The target is probable transcription termination protein NusA, from Archaea.

Target sequence: MGFTLDQEAIQYISYFENISGATIDDCVVMEDDKIVFIVKKGQAGLAIGKRGSNIKKAQRDLKKEIEIIENGETPEDLIKNSLAPADVTDVTISTSNEGKDVAFVKVPQKQRGIAIGKGGSKIDRCRRLVQRHFEIDEVILTKS

Starting binder sequence: SEEEELERGYDYMAEIARRASSVEAYVELAASLYYRLRRELERRRRSSSSSSEEEEEEDEVLDLIENLLFIIEFYMRQQGLEDEFKRVLRRLEQ

Predicted structure:
């Protein structure tokens, strides 16, 4: 299963791969106009660069804030990477009677705010990524 | 390496998250760590070293601290907590 990349995403990926040397698996522009780069597992440090040099250059050149998330080979890994540093202790995928896939994600109660992010920004980003990469329709935080 | 430095910054953020009882506490702890690292960076820059070997070792430590400072600030921004983080930091600087 795949997702499609539009022209804008392809151009952002090409640009960022060129300046950083990292492999960028996906690029999503969020509703708040931030660019999220999904970086090949193990290459987030390369993407960021020493003292954030690659991030700083990309933000200056593209005039948008840059976010970096490492790719995950499973829904659990991608969710963990998306919600870090909140401690995701379990991910359970269930299919509803209507055929929707739902991820039930456990985090410690005291870390729910960290997982959700200001204005729901982190959980919204997580939902969009797992929809794109794994066709998971919902992400629900539960107590761990 | 760049990956080792990222992992170290990440570990600090995860540890702070484990200690914090709330988002506000998380921000307070992150800003406190950042402030202490910045103070340490300033202190080391005032100190002179007497040999080129000590200068090279000191340069590596300075680079490490600067990388950690960026990583903390970057992740605070990525989590949507930059405004709160900077407010706490200004208080600590008083």
């Amino acid at each position: 299963m795949g997702f499609t990349l539009d022209q804008e995403a392809i151009q952002y990926i090409s640009y960022f791969e060129n300046i950083s040397g990292a492999t960028i698996d996906d690029c999503v522009v969020m509703e708040d106009d931030k660019i999220v780069f999904i970086v090949k597992k193990g290459q987030a440090g390369l993407a960021i660069g020493k003292r954030g040099s690659n991030i700083k250059k990309a933000q200056r050149d593209l005039k948008k804030e840059i976010e970096i998330i490492e790719n995950g080979e499973t829904p659990e890994d991608l969710i963990k990477n998306s919600l870090a540093p909140a401690d995701v202790t379990d991910v359970t995928i269930s299919t509803s009677n209507e055929g929707k896939d739902v991820a039930f994600v456990k985090v410690p109660q005291k870390q729910r705010g960290i997982a959700i992010g200001k204005g729901g920004s982190k959980i919204d980003r997580c939902r969009r990524l797992v929809q794109r990469h794994f066709e998971i329709d919902e992400v629900i935080l539960t107590k761990s | 390496s760049e990956e080792e430095e990222l992992e170290r910054g990440y570990d600090y953020m995860a540890e702070i998250a484990r200690r914090a009882s709330s988002v506000e506490a998380y921000v307070e702890l992150a800003a406190s760590l950042y402030y202490r690292l910045r103070r340490e960076l300033e202190r080391r820059r005032r100190s002179s070293s007497s040999s080129s070997e000590e200068e090279e070792e000191e340069d590596e430590v300075l680079d490490l601290i600067e990388n950690l400072l960026f990583i903390i600030e970057f992740y605070m921004r990525q989590q949507g907590l930059e405004d709160e983080f900077k407010r706490v930091l200004r208080r600590l600087e008083q």

All structures and binding outcomes here are computed predictions, not measurements.

What happens when the starting binder receives the replacement Asn67→Ile? Predicted binding is far weaker. Asn67, on the binder's third helix, rests against target Arg51 and hydrogen-bonds to its backbone. With isoleucine there, the model cannot place the binder reliably. An isoleucine side chain cannot form that bond, which may be part of the reason.

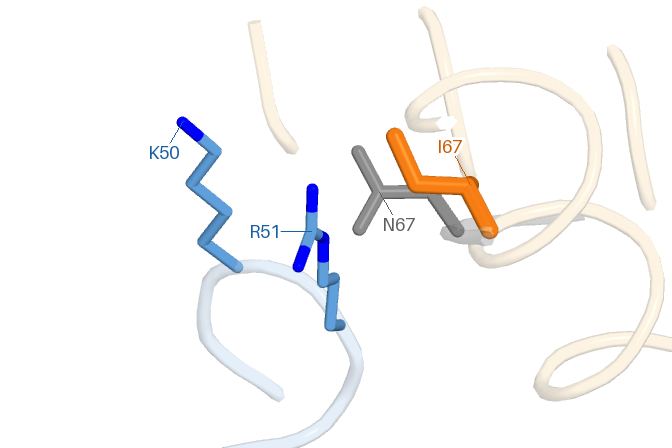
Asn67→Ile beside target Lys50 and Arg51, with the old side chain in gray, the new one in orange and target residues in blue. Each close-up shows one of several predicted models, with close polar atoms joined by dashes; some don't hold up in repeat predictions, and the text doesn't count them.

How does Gln78→Asn, farther along the same helix, fare? It underperforms the starting design in silico. Gln78 lies against target Glu67 and hydrogen-bonds to the backbone of target Ile68. Asparagine keeps the Glu67 contact and makes a backbone hydrogen bond to target Arg125, but the bond to Ile68 disappears, as does a salt bridge from binder Glu84 to target Lys118. The shorter amide probably cannot reach Ile68.

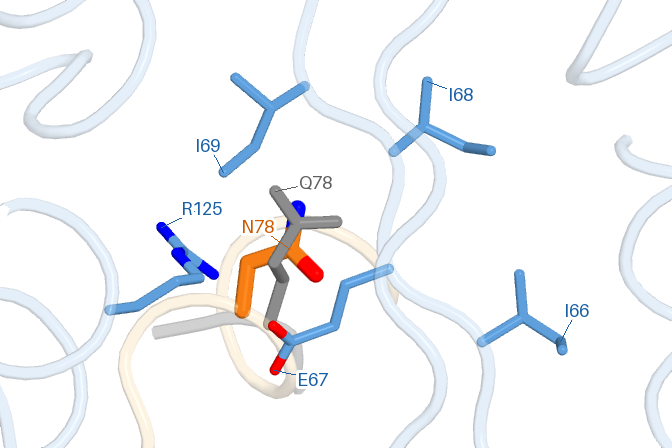
Gln78→Asn with target Glu67, Ile68 and Arg125.

What does Phe70→Ile do in the middle of that helix? The mutant is much less likely to bind, by the model. The phenylalanine ring sits among target Ile48, Arg51, Gly52, Ile55 and Lys56, and without it no dependable arrangement of the complex emerges. Isoleucine is also hydrophobic, so this patch seems to need the breadth and shape of the ring as well.

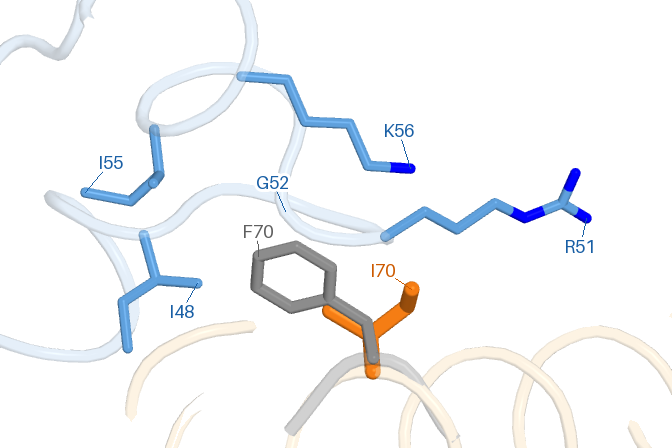
Phe70→Ile among target Ile48, Arg51, Gly52, Ile55 and Lys56.

And Arg18→Ile, on the binder's first helix? This replacement is expected to reduce affinity. Either residue hydrogen-bonds to target Lys110 through its backbone, while the salt bridge to target Lys118 passes from binder Glu84 to Asp83. These contacts do not clearly explain the decline.

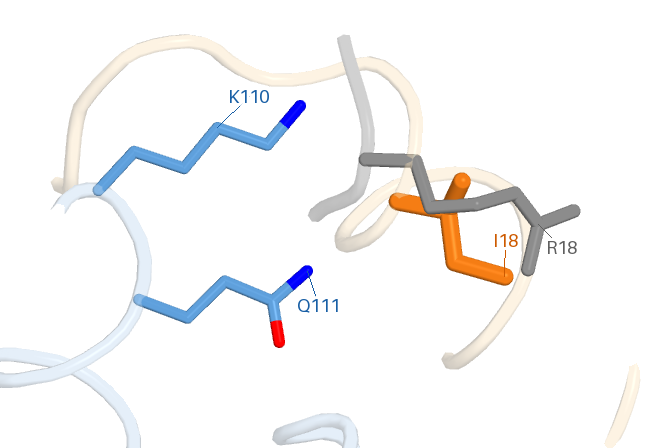
Arg18→Ile near target Lys110 and Gln111.

Back on the third helix, what comes of Asn67→Tyr? The modelled interaction gets weaker. Tyrosine only grazes target Ile48, Gly49 and Arg51, and the hydrogen bond to the Arg51 backbone is gone, along with binder Glu84's salt bridge. Together with the isoleucine result, this suggests that a small polar side chain suits position 67.

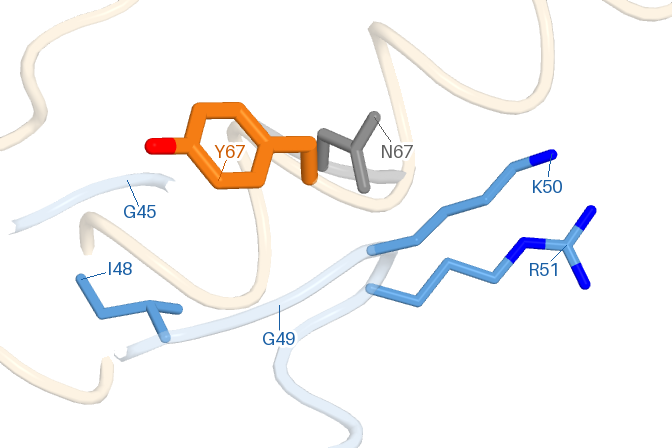
Asn67→Tyr with target Ile48, Gly49 and Arg51.

What follows from Glu84→Tyr on the binder's fourth helix? Predicted binding is weaker. The neutral tyrosine gives up the salt bridge to target Lys118 and finds no lasting partner. Elsewhere, binder Tyr10 leaves target Ala84, although binder Glu7 gains a hydrogen bond to target Gly45 and binder Arg77 a salt bridge to target Glu65.

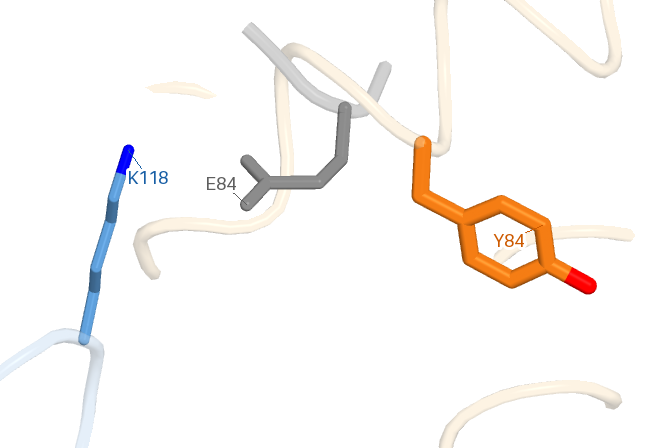
Glu84→Tyr with target Lys118.

What if the charge is reversed, with Glu84→Lys? Predicted binding is about the same, and the starting design remains the current lead. Lysine only brushes target Ile114, and the binder shifts, gaining contacts with target Ala44 and Lys50 while losing hydrogen bonds to target Lys110 and Gln111. The Lys118 salt bridge is missing here too, so its loss alone is unlikely to explain the tyrosine result.

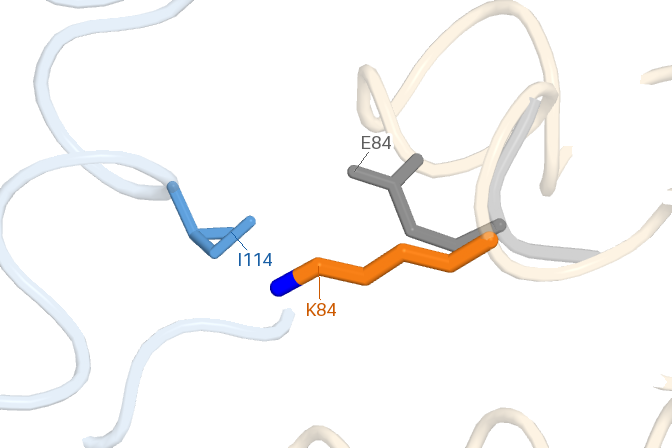
Glu84→Lys near target Ile114, with the old binder laid onto the new pose.

How does the binder respond to Ser21→Met, in the loop after its first helix? The mutant underperforms in silico. Serine and methionine both make only glancing contact with target Lys110. Binder Tyr10 moves from target Ala84 to Ala44 and Ile48, and binder Arg18 and Glu84 lose their bonds to target Lys110 and Lys118. Nothing at position 21 itself accounts for the outcome.

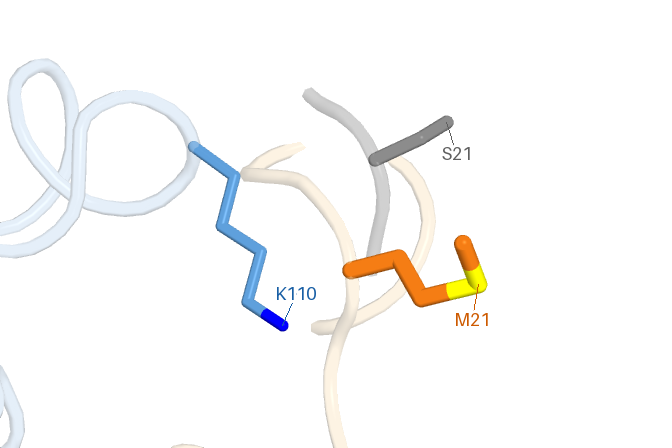
Ser21→Met near target Lys110.

What is the effect of Leu6→Gly on the first helix? Expected affinity hardly changes, and the replacement is not kept. Leucine lies against target Ala44 and Gly45, whereas glycine scarcely reaches Gly45. Binder Ile71 gains contact with target Ile48, which may compensate. The bonds from binder Arg18 and Glu84 vanish here as well, suggesting that neither is essential.

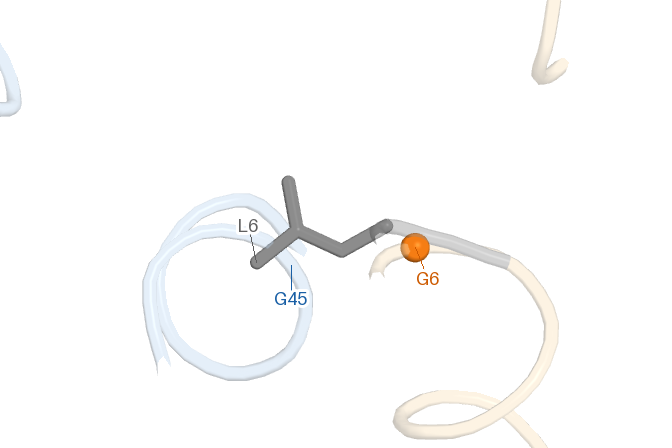
Leu6→Gly near target Gly45, with the old binder laid onto the new pose.

Returning to the loop, what about Ser21→Glu? Predicted binding is stronger, and this mutant becomes the current lead. Like serine, glutamate only skims target Lys110. Elsewhere, binder Glu3 gains a hydrogen bond to the backbone of target Leu46, and binder Arg77 meets target Glu65. Attraction to the positive lysine at a distance would fit with glutamate helping where methionine does not, but no salt bridge appears.

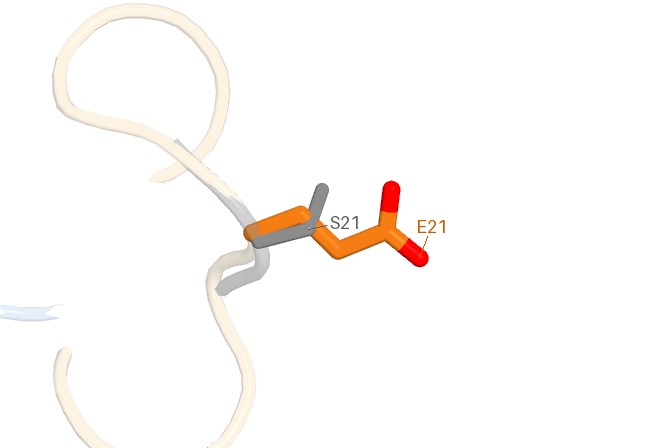
Ser21→Glu, with no target residue close enough to be drawn.

With Glu21 in place, what does Tyr10→Trp bring to the first helix? The modelled interaction gets much stronger, and the replacement joins the current lead. Tyrosine lies against target Ala84 and Pro85, while tryptophan settles against target Ala44, Ile48 and Ile68. Its larger ring plausibly covers more of the hydrophobic patch that binder Phe70 and Phe74 already use. Nearby, binder Leu6 and Glu7 gain contacts with target Gly49 and Gly42, respectively. Binder Glu3 loses its hydrogen bonds to the target backbone but also escapes the like charge of target Glu70.

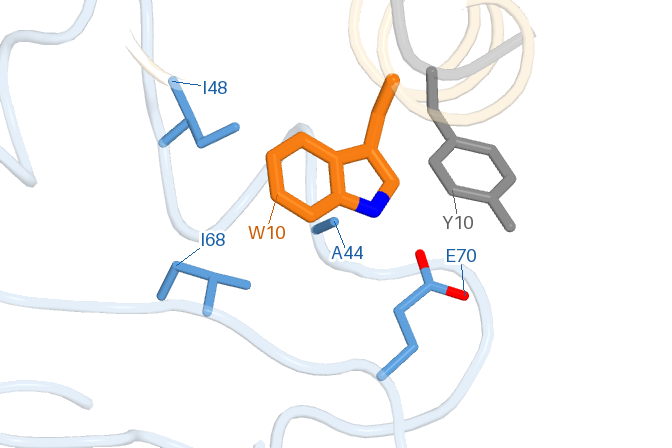
Tyr10→Trp with target Ala44, Ile48, Ile68 and Glu70, with the old binder laid onto the new pose.

One helical turn away, how does Glu7→Arg turn out? It is less likely to bind than the current lead, by the model. Glu7 touches target Gly42 and hydrogen-bonds to the backbone of target Ala44 and Gly45, despite sitting near the negative target Glu70. Arginine keeps only the Gly42 contact, and the binder also loses contacts at target Pro85, Asp87 and Gln111. The backbone bonds may matter more than relief from repulsion.

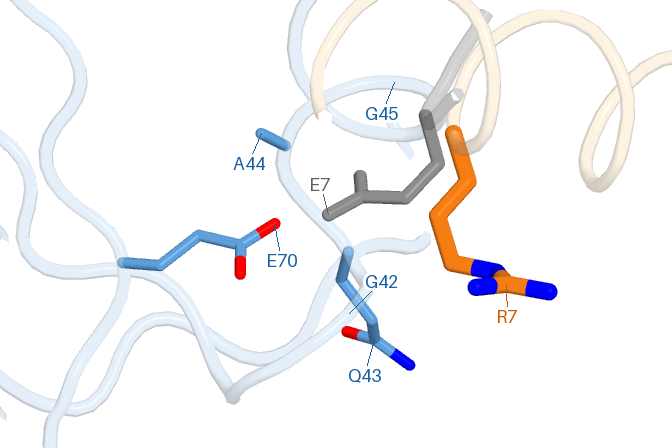
Glu7→Arg with target Gly42, Ala44, Gly45 and Glu70.

What happens with Ala17→Gly, late in the first helix? This replacement is expected to enhance affinity, and it is carried forward with Glu21 and Trp10. Glycine gives up alanine's contact with target Pro85 but keeps the backbone hydrogen bond to target Gln111. Next door, the backbone of binder Arg18 now bonds to that of Pro85. Removing the methyl group may let the two chains approach more closely.

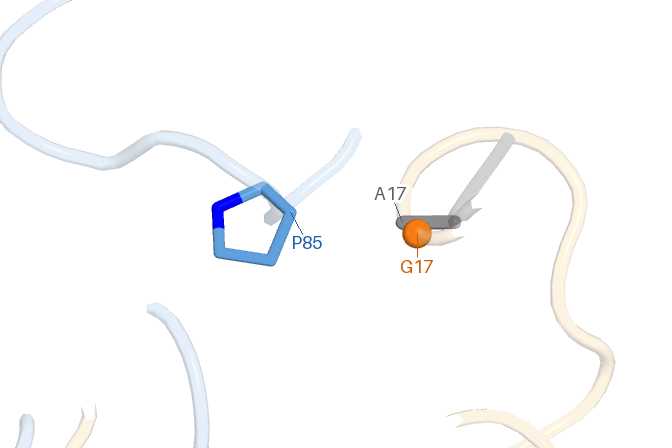
Ala17→Gly beside target Pro85.

How does Glu7→Gln compare with this new lead? The two perform about equally in silico, so Glu7 stays. Glutamine preserves the contact with target Gly42 and the bonds to target Ala44 and Gly45, and it turns the like-charge pairing with target Glu70 into a hydrogen bond. Read alongside the arginine mutant, this suggests that reaching the target backbone counts for more here than charge.

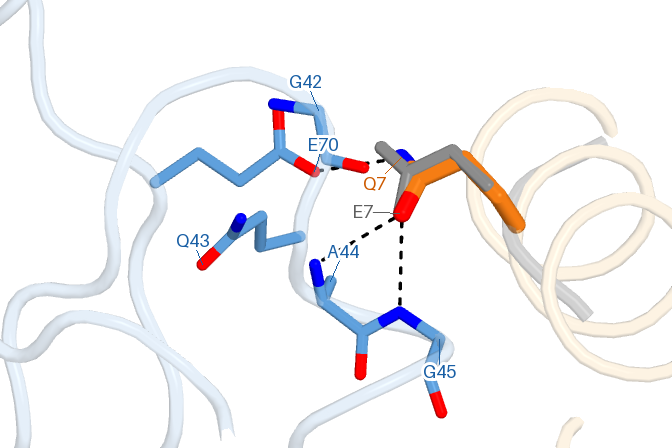
Glu7→Gln with target Gly42, Ala44, Gly45 and Glu70.

What about Val23→Tyr, on the binder's second helix? Predicted binding is essentially unchanged, and valine is retained. Both side chains lean on target Ile114, and the larger ring finds no additional partner.

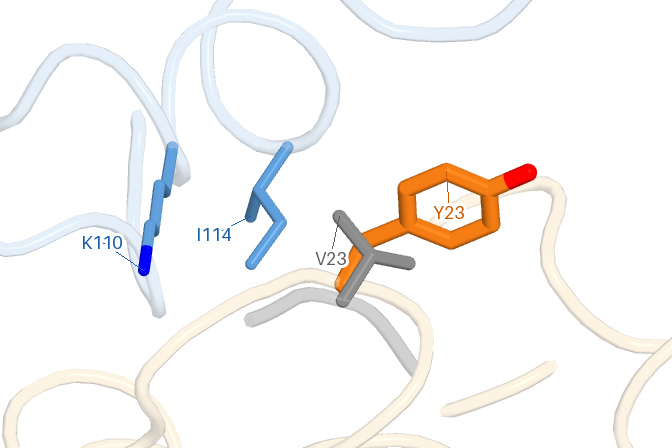
Val23→Tyr near target Lys110 and Ile114.

On the third helix, what does Phe74→Tyr do? The modelled interaction stays about as strong, and the current lead keeps Phe74. Phenylalanine contacts target Ile48, Ile55, Ile66 and Ile68. Tyrosine holds the same patch but meets Ile66 through a hydrogen bond to its backbone. That bond may only repay the cost of taking the hydroxyl out of water.

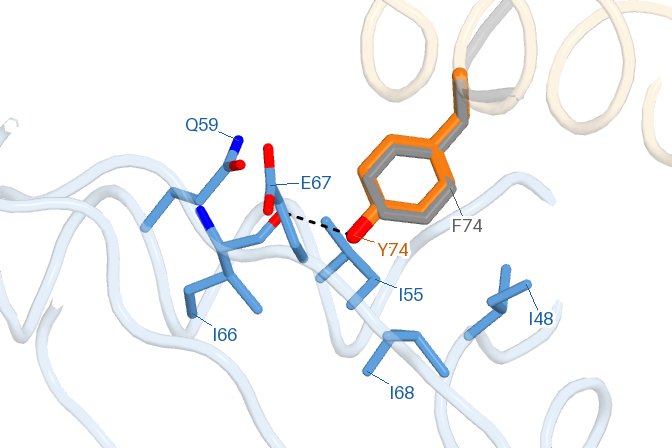
Phe74→Tyr among target Ile48, Ile55, Ile66 and Ile68.

What comes of Ile16→Leu on the first helix? The mutant is about as likely to bind, by the model, and is not adopted. Neither residue makes lasting contact with the target. Binder Val23 gains contact with target Gly113, while the backbone bond between binder Arg18 and target Pro85 is lost, so that bond may not be the whole explanation for Gly17's benefit.

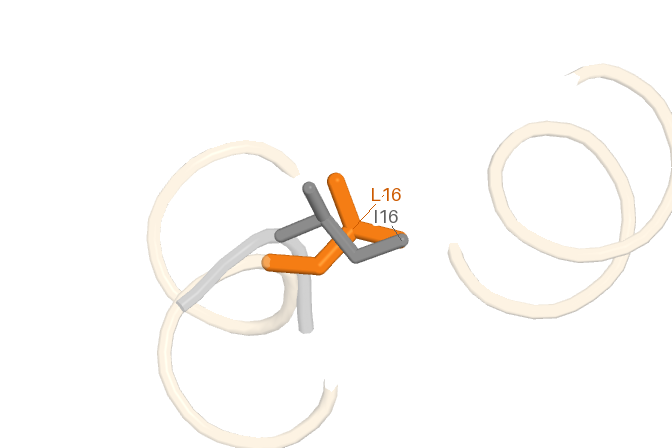
Ile16→Leu, with no target residue close enough to be drawn.

And how does Gln78→Trp fare on the third helix? Predicted binding is far weaker. Tryptophan lies against target Glu67 and Arg125 but lacks glutamine's hydrogen bond to the backbone of target Ile68. Binder Phe74 also loses touch with target Ile66, although binder Gln79 gains contacts with target Ala84 and Lys122. Both asparagine and tryptophan forfeit the Ile68 bond, which points to it as the likely value of glutamine.

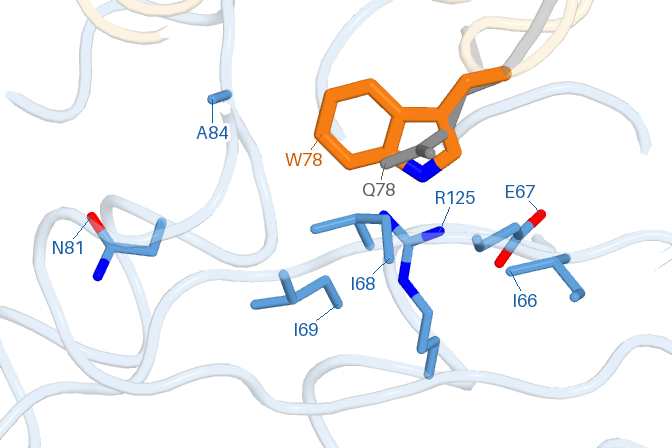
Gln78→Trp with target Ile66, Glu67, Ile68 and Arg125.

The best design overall carries Tyr10→Trp/Ala17→Gly/Ser21→Glu. It far outperforms the starting design in silico, and its interface is predicted with confidence.

Final binder sequence: SEEEELERGWDYMAEIGRRAESVEAYVELAASLYYRLRRELERRRRSSSSSSEEEEEEDEVLDLIENLLFIIEFYMRQQGLEDEFKRVLRRLEQ

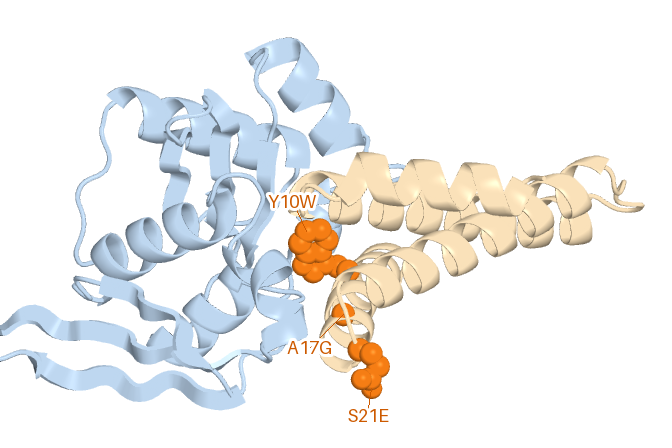
The whole final complex, with the target in pale blue, the binder in pale orange and the side chains that differ from the start as orange spheres.

The predictions favor a binder that covers the target's hydrophobic patch around Ile48, Ile55 and Ile68 with aromatic rings: tryptophan at binder position 10, phenylalanine at 70, and phenylalanine or tyrosine at 74. Around these, they favor polar side chains that reach the target backbone, with Asn67 bonding to target Arg51, Gln78 to target Ile68, and glutamate or glutamine at position 7 to target Ala44 and Gly45. Glycine at binder position 17, near target Pro85, and glutamate at 21, near target Lys110, are also preferred, though the reasons are less certain. Binder positions 6, 16 and 23 tolerate the replacements tried.

The binder residues most worth avoiding, by the model, are isoleucine at 67 or 70 and tryptophan at 78. Smaller predicted penalties come with arginine at 7, isoleucine at 18, methionine at 21, tyrosine at 67 or 84, and asparagine at 78. Added bulk appears to pay where it meets the hydrophobic patch, and to cost where it replaces a side chain that bonds to the target backbone.